Designing a minibinder for a STAS/SEC14 domain

How does a small protein hold on to a surface that is greasy in one place and positively charged in the next? That is the problem posed by this site on a STAS/SEC14 domain-containing protein from Sphingomonadaceae. Aromatic side chains offer broad surfaces to cover, basic side chains call for negative partners, and small serines, threonines and alanines lie between them. A binder has to satisfy all of these at once, using few residues. The structures here are computed, and so is every verdict: each reflects how a prediction model sees the interface, not a laboratory measurement.

The target, which may be one domain of a longer protein, reads: MIELKIDEPTGIIKAVGTGRWSIADVDAFFDKLEPIVANFRASGRPIRFLSDVTGADIQSPEVEARINAHSLQLHQPGDRSAVVVKNILHKAHARDAAVSPQAALFCSYSAAQTWLLAHDYKISA

The binder is a 64-residue, three-helix minibinder, and it begins as: MSKLSYKQLMDVLKEEPDPYGVFVELARIFVKQNGLGEKALNYFKRLGKIKEEEHKKKIKKLLN

Predicted structure:
Amino acid sequence: MIELKIDEPTGIIKAVGTGRWSIADVDAFFDKLEPIVANFRASGRPIRFLSDVTGADIQSPEVEARINAHSLQLHQPGDRSAVVVKNILHKAHARDAAVSPQAALFCSYSAAQTWLLAHDYKISA
Amino acid sequence: MSKLSYKQLMDVLKEEPDPYGVFVELARIFVKQNGLGEKALNYFKRLGKIKEEEHKKKIKKLLN
Repeated sequence: MIELKIDEPTGIIKAVGTGRWSIADVDAFFDKLEPIVANFRASGRPIRFLSDVTGADIQSPEVEARINAHSLQLHQPGDRSAVVVKNILHKAHARDAAVSPQAALFCSYSAAQTWLLAHDYKISA
Repeated sequence: MSKLSYKQLMDVLKEEPDPYGVFVELARIFVKQNGLGEKALNYFKRLGKIKEEEHKKKIKKLLN
């Protein structure tokens, strides 16, 4: 199961993923997400996405690849995406599998929120 | 526009098991926002490195 909501006070688009997912689950989730992101972009609102998957299993390689394909198509420079995983082993798996390589990985939900809301002063090389 | 507080920065270091890259990124933002210099940034980088070494030790134990 993958749920989606907008946290209006912060402007963070939040997802909660639990269990094991099918390709159809992933496609349905992104079908819901895409118009929300389009509306944010049309309104000049920054994209700040937080995915809490602490209750999710490690997904099949096929599901991981499908998530990655959707994420790459949707991502634009300046977007911030954070994924909160169950523990350091899940974090290592996600890093090794290059799942959502444009996303920052966290074990702490609070750290993810801090990162999403921090004003970016970083100078590009 | 949200300004990063010292408490928020240090909470990331405390709570995230392998914080190094994210922590350093946030430290750069904090240093810039507060008009601090290279010495302050280097201090935060050292804190991040200490945490990274703790993480490596934990990973070694899990693999044994």

In the starting model, the binder's E16, in the loop after helix 1, forms a salt bridge with the target's K91, and its side chain H-bonds to the backbone of C107 and S108. On helix 2, V22 covers F106 and W115, L26 rests on W115, and E25 H-bonds to W115. On helix 3, H55, I59 and L62 lean on I88. This design is the first baseline, and each step below is compared with the best design so far.

What happens if the loop acid is shortened by one carbon, E16→D? The mutation comes out behind in the prediction, and the baseline stays. E16 had its salt bridge with K91, its H-bonds to the backbone of C107 and S108, and contact with F106 and C107. For D16 the model gives no placement firm enough to read. The charge is unchanged, so the shorter reach may be what hurts in this setting.

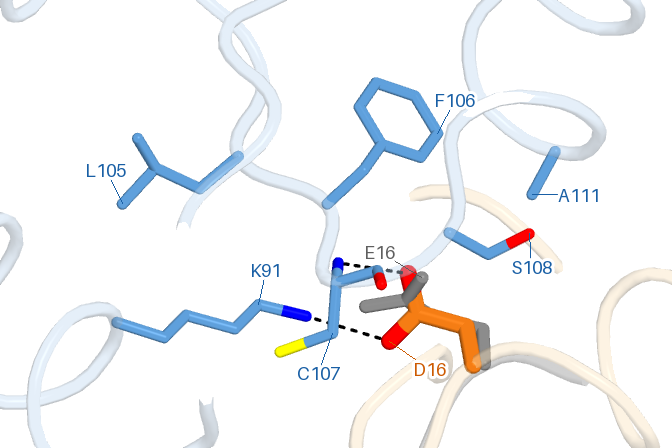
Close-up of E16→D, with the old side chain in gray, the new one in orange and the target's K91, L105, F106, C107, S108 and A111 in blue. In every panel, a dashed line is a polar contact in that particular model; only those that persist from model to model count as bonds in the text.

Can a greasy residue replace the lysine on helix 2, K32→I? This swap is predicted to diminish binding, so it is not kept. K32 lay against the target's Y121, while the position of I32 is too uncertain to interpret. Isoleucine is shorter and uncharged, and may not cover the tyrosine as lysine's long chain did.

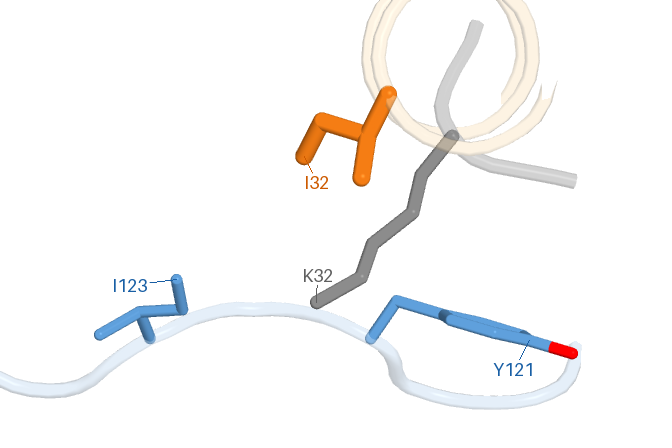
Close-up of K32→I, the variant laid onto the earlier design's pose, with the target's Y121 and I123.

What if the loop proline just before helix 2 becomes a polar residue, P19→Q? Binding is predicted to get a large boost, and Q19 joins the baseline. P19 had no steady contact with the target, whereas the side chain of Q19 H-bonds to the backbone of L105. Proline's side chain cannot form such a bond, which probably explains part of the gain. The whole pose also shifts: L4 now meets Y121 and E16 reaches A111, while L26 leaves W115 and K32 leaves Y121.

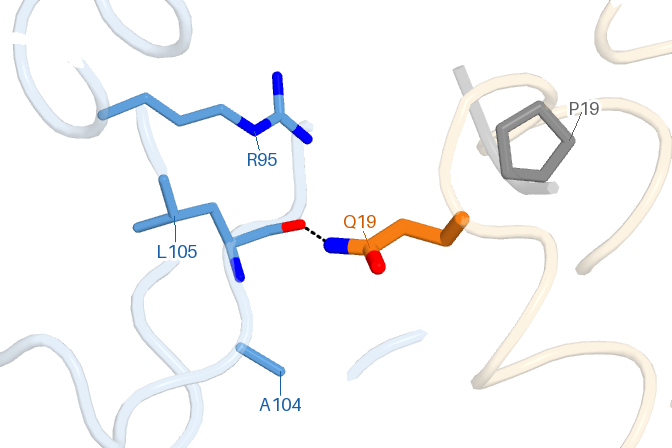
Close-up of P19→Q, with the target's R95, A104 and L105.

How does the design take two mutations at once, M1→R at the start of the chain and E25→P within helix 2? It comes out far behind in the prediction, and neither is kept. In the shifted pose, E25 had a salt bridge with R80 and an H-bond to W115; P25 has no steady contact. R1 likewise loses M1's contact with Y121. Proline tends to disrupt helices, so it is a likely culprit, but the pair was not separated.

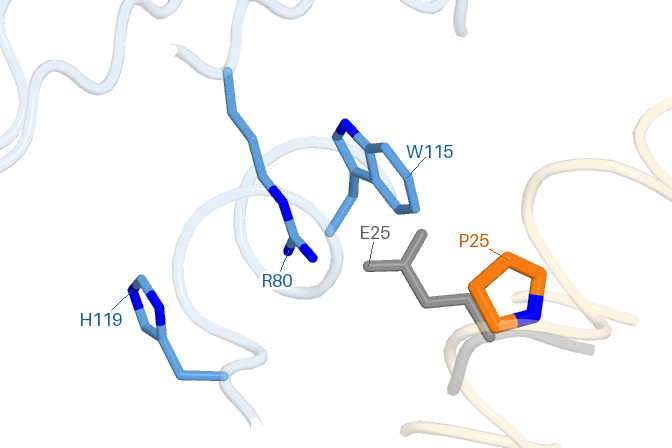
Close-up of E25→P, with the target's R80, W115 and H119.

Does it matter if a helix 2 isoleucine becomes smaller and more polar, I29→T? Hardly: the prediction calls it level with the baseline, which stays as it was. I29 rested on A118, and T29 only grazes A118, Y121 and I123. Contact at this spot may simply contribute little.

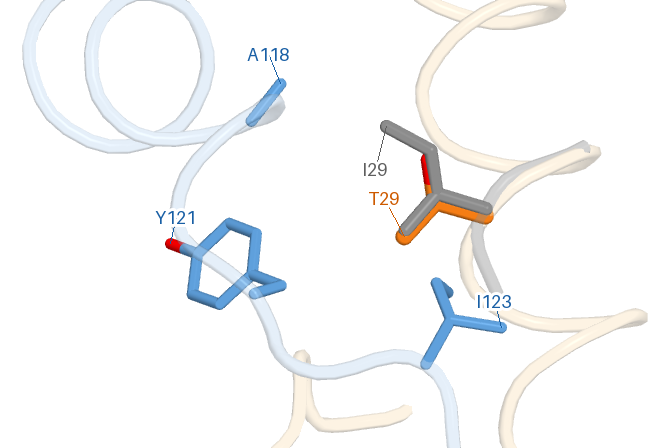
Close-up of I29→T, with the target's A118, Y121 and I123.

Can the acids at the end of helix 1 and in the loop after it both go, with E15→R and E16→A together? The predicted binding is about the same, and the baseline is kept. That is surprising, because A16 loses the salt bridge with K91 and the H-bonds to C107 and S108, keeping only F106. R15 still touches S108 but no longer H-bonds to it. Elsewhere, D11 gains an H-bond to S110, Q19 reaches F106 and L26 reaches A118. These gains may offset the losses, though the contacts cannot prove it.

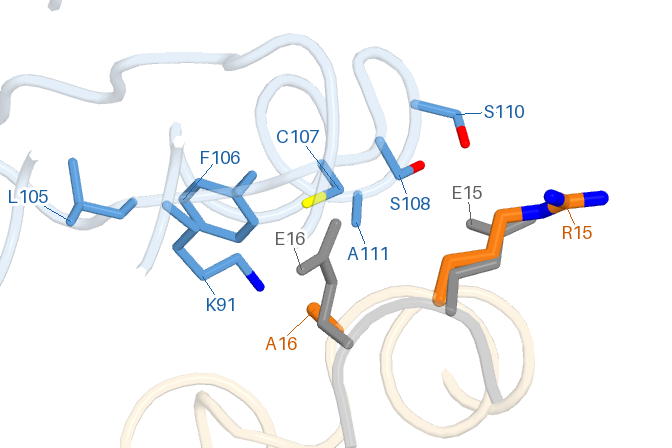
Close-up of E16→A and E15→R, with the target's K91, L105, F106, C107, S108, S110 and A111.

Would an aromatic ring in the N-terminal loop pair well with a shorter acid on helix 1, L4→Y with E15→D? Together they are predicted to diminish binding, and both are dropped. L4 sat on Y121; Y4 turns to T114 and A118 instead. D15 keeps both the H-bond and the contact with S108, and L26 regains W115. Losing the cover on Y121 may matter, but the two mutations cannot be told apart here.

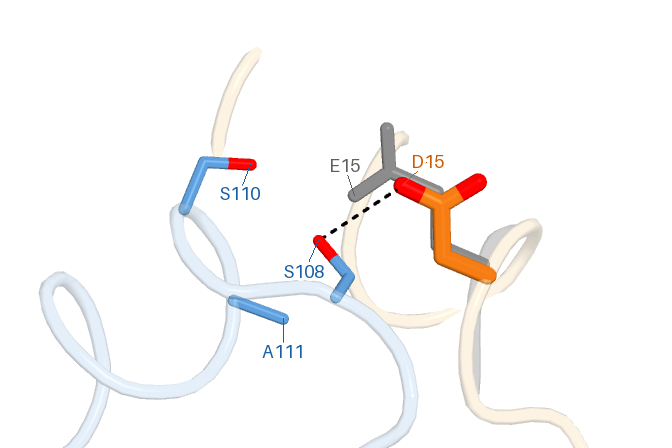
Close-up of E15→D, with the target's S108, S110 and A111.

What follows from shortening the helix 2 acid and charging its neighbor, E25→D with L26→R? The pair falls far behind in the prediction, and the baseline is unchanged. E25 held R80 and W115, and L26 lay on T114; neither replacement is placed confidently. Arginine puts a positive charge where a greasy side chain had been, which may be costly, though D25 could share the blame.

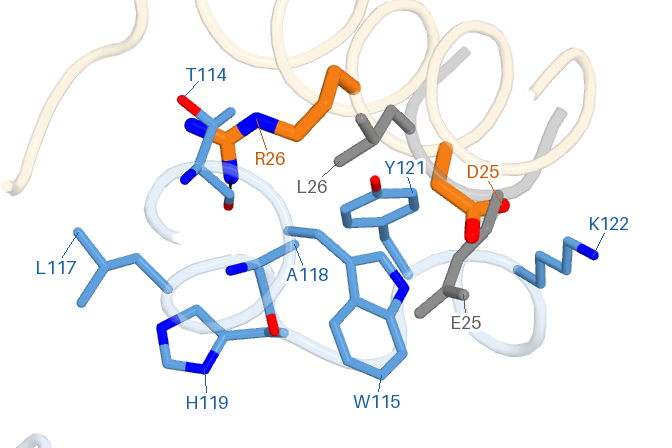
Close-up of E25→D and L26→R, with the target's T114, W115, L117, A118, H119, Y121 and K122.

Can the loop acid lose its charge but keep its size, E16→Q? Predicted binding drops sharply, and E16 remains. It had bridged to K91, H-bonded to the backbone of C107 and S108, and touched F106 and A111, while Q16 has no reliable position to compare. Glutamine is nearly the same size but neutral, so the missing charge opposite K91 is a reasonable suspect.

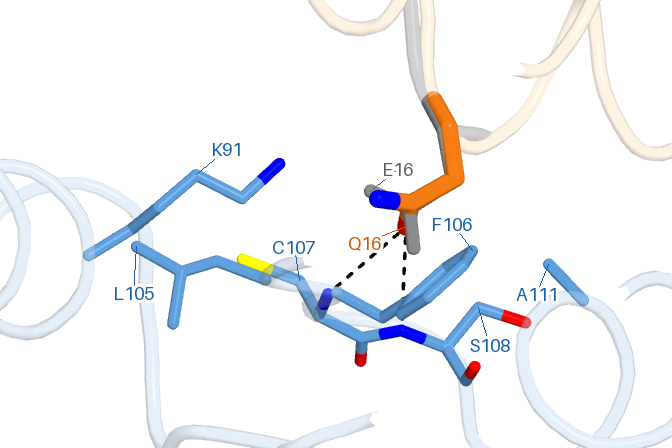
Close-up of E16→Q, with the target's K91, L105, F106, C107, S108 and A111.

What does E16→D do now that Q19 is in place? This time it comes out ahead in the prediction, and D16 enters the baseline. D16 keeps the salt bridge with K91 and the H-bonds to the backbone of C107 and S108, and it trades A111 for C107. Q19 also gains contact with F106, although E15 loses its H-bond to S108. The same mutation did worse beside P19, so the shorter acid seems to depend on the new pose.

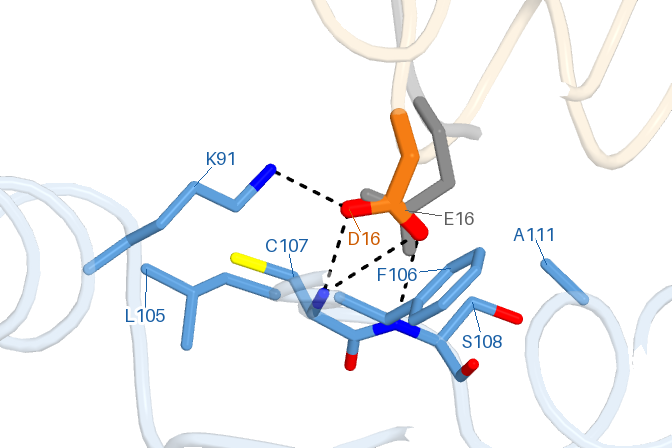
Close-up of E16→D in the design carrying Q19, with the target's K91, L105, F106, C107, S108 and A111.

Could a large aromatic ring serve at this loop position, D16→Y? It is predicted to diminish binding severely, and D16 stays. The aspartate's links to K91, C107 and S108 have no readable counterpart, since Y16 is not placed with confidence. Tyrosine is bulky and normally uncharged, so it is a poor stand-in for a small acid facing a lysine.

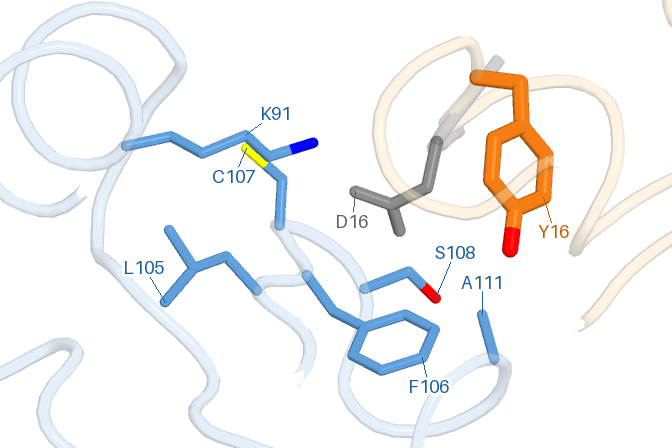
Close-up of D16→Y, the variant laid onto the earlier design's pose, with the target's K91, L105, F106, C107, S108 and A111.

What if the charge on helix 2 is reversed, E25→R? The variant comes out behind in the prediction and is set aside. E25 had a salt bridge with R80 and an H-bond to W115. R25 still lies on W115, but now brings one positive charge close to another, a likely source of the loss. Elsewhere, V12 gains T114 and L26 gains W115, while L4 and Q8 both lose Y121 and Q19 loses F106.

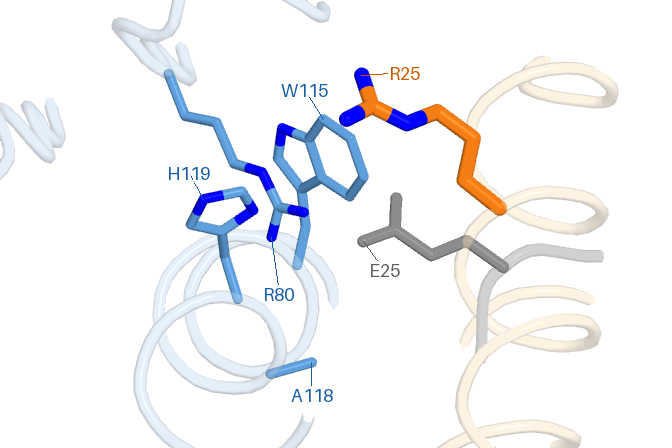
Close-up of E25→R, with the target's R80, W115, A118 and H119.

Can the N-terminal segment be retuned with two mild mutations, L4→M in the loop and Y6→F in helix 1? Yes, the pair is predicted to boost binding, and both join the baseline. L4 rested on Y121, and M4 covers T114 as well. Position 6 has no steady target contact before or after, and L26 gains W115. Methionine's flexible chain may suit this spot, but Y6→F was never tested alone.

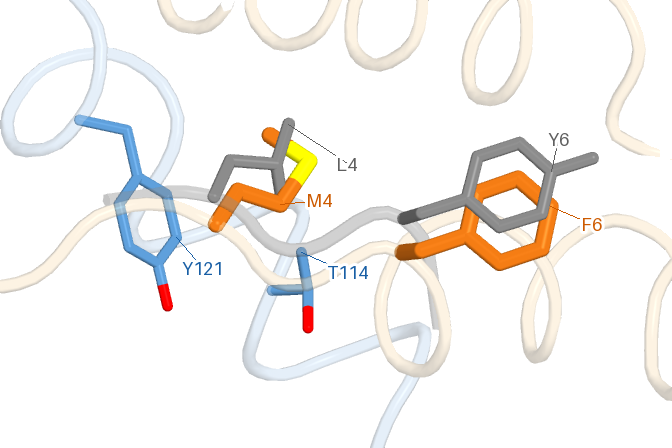
Close-up of L4→M and Y6→F, with the target's T114 and Y121.

Would more greasy bulk on helix 2 help, E25→W with L26→I? The prediction puts this far behind, and the baseline holds. E25 had R80 and W115, and L26 covered T114, W115 and A118; the new side chains have no dependable placement. Tryptophan cannot offer R80 a negative charge, which may account for some of the drop, but the mutations came together.

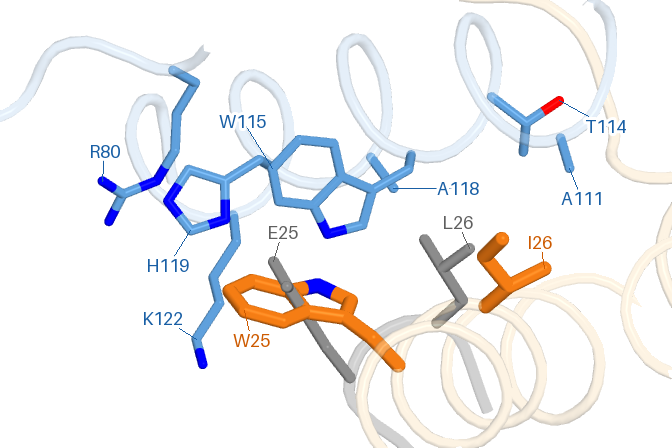
Close-up of E25→W and L26→I, with the target's R80, A111, T114, W115, A118, H119 and K122.

What if the loop acid is lengthened again while a helix 2 valine is trimmed, D16→E with V22→A? Predicted binding falls a long way, and neither is kept. E16 holds the same salt bridge and H-bonds and adds A111. V22 had covered F106 and W115, but A22 only brushes W115. Alanine is smaller, so lost greasy cover is a fair guess, though E16 may contribute too.

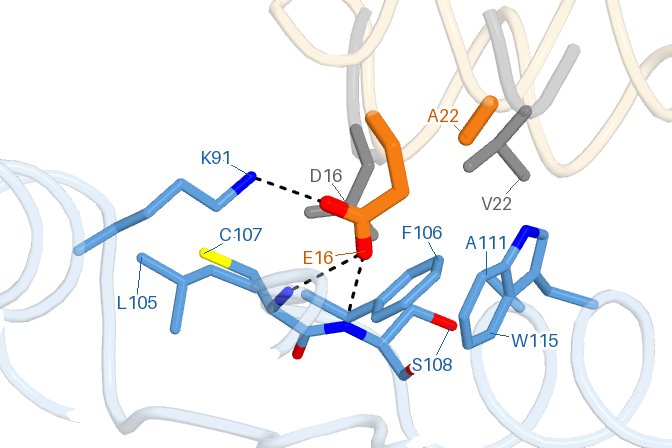
Close-up of D16→E and V22→A, with the target's K91, L105, F106, C107, S108, A111 and W115.

How does E15→D fare by itself? It comes out behind in the prediction, so E15 stays. Locally it looks like an improvement, since D15 still touches S108 and adds an H-bond to it. But M4 loses T114, Q8 loses its H-bond to Y121 and L26 loses A118. The contacts don't show why a change at position 15 should disturb these.

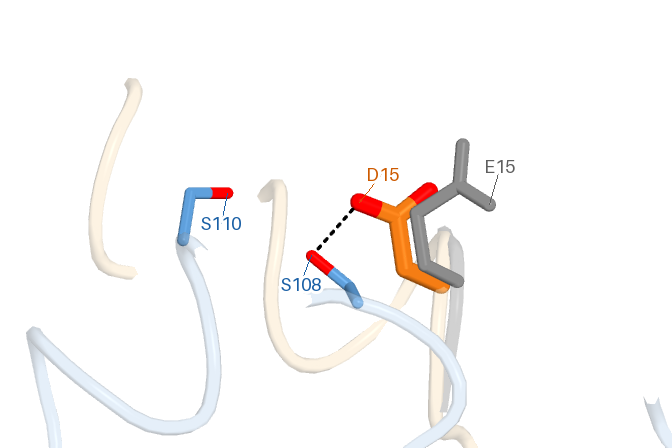
Close-up of E15→D, with the target's S108 and S110.

The best design overall therefore carries L4→M, Y6→F, E16→D and P19→Q, and its predicted binding is far stronger than the starting design's. Its sequence is: MSKMSFKQLMDVLKEDPDQYGVFVELARIFVKQNGLGEKALNYFKRLGKIKEEEHKKKIKKLLN

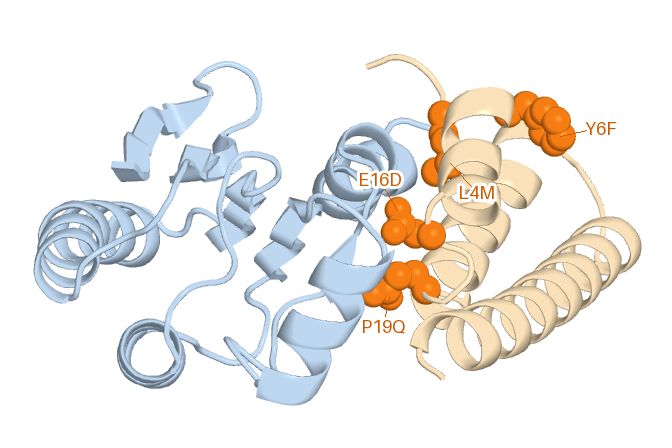
The whole final complex, with the target in pale blue, the binder in pale orange and the side chains that differ from the start shown as orange spheres.

What does this target want from a binder? The predictions favor an acid at position 16, facing K91 and the backbone of C107 and S108. Aspartate does best once Q19 is present, and glutamine and tyrosine do badly. Alanine held level alongside E15→R, so the charge is not strictly indispensable. Position 19 favors a side chain that can H-bond to the backbone of L105, as glutamine does and proline cannot.

On helix 2, glutamate at 25 suits R80 and W115. Arginine is worse there by itself, while aspartate, proline and tryptophan failed only in company. Greasy side chains at 22 and 26 cover F106, W115, T114 and A118; valine and leucine look worth keeping, though their replacements were never tested alone. Methionine at 4 is a promising cover for T114 and Y121, with the same caution. Glutamate at 15 is favored over aspartate for reasons the contacts leave unclear, and position 29 tolerates threonine. Above all, the predictions advise against placing positive charge near R80 or giving up the acid opposite K91 without something to make up for it.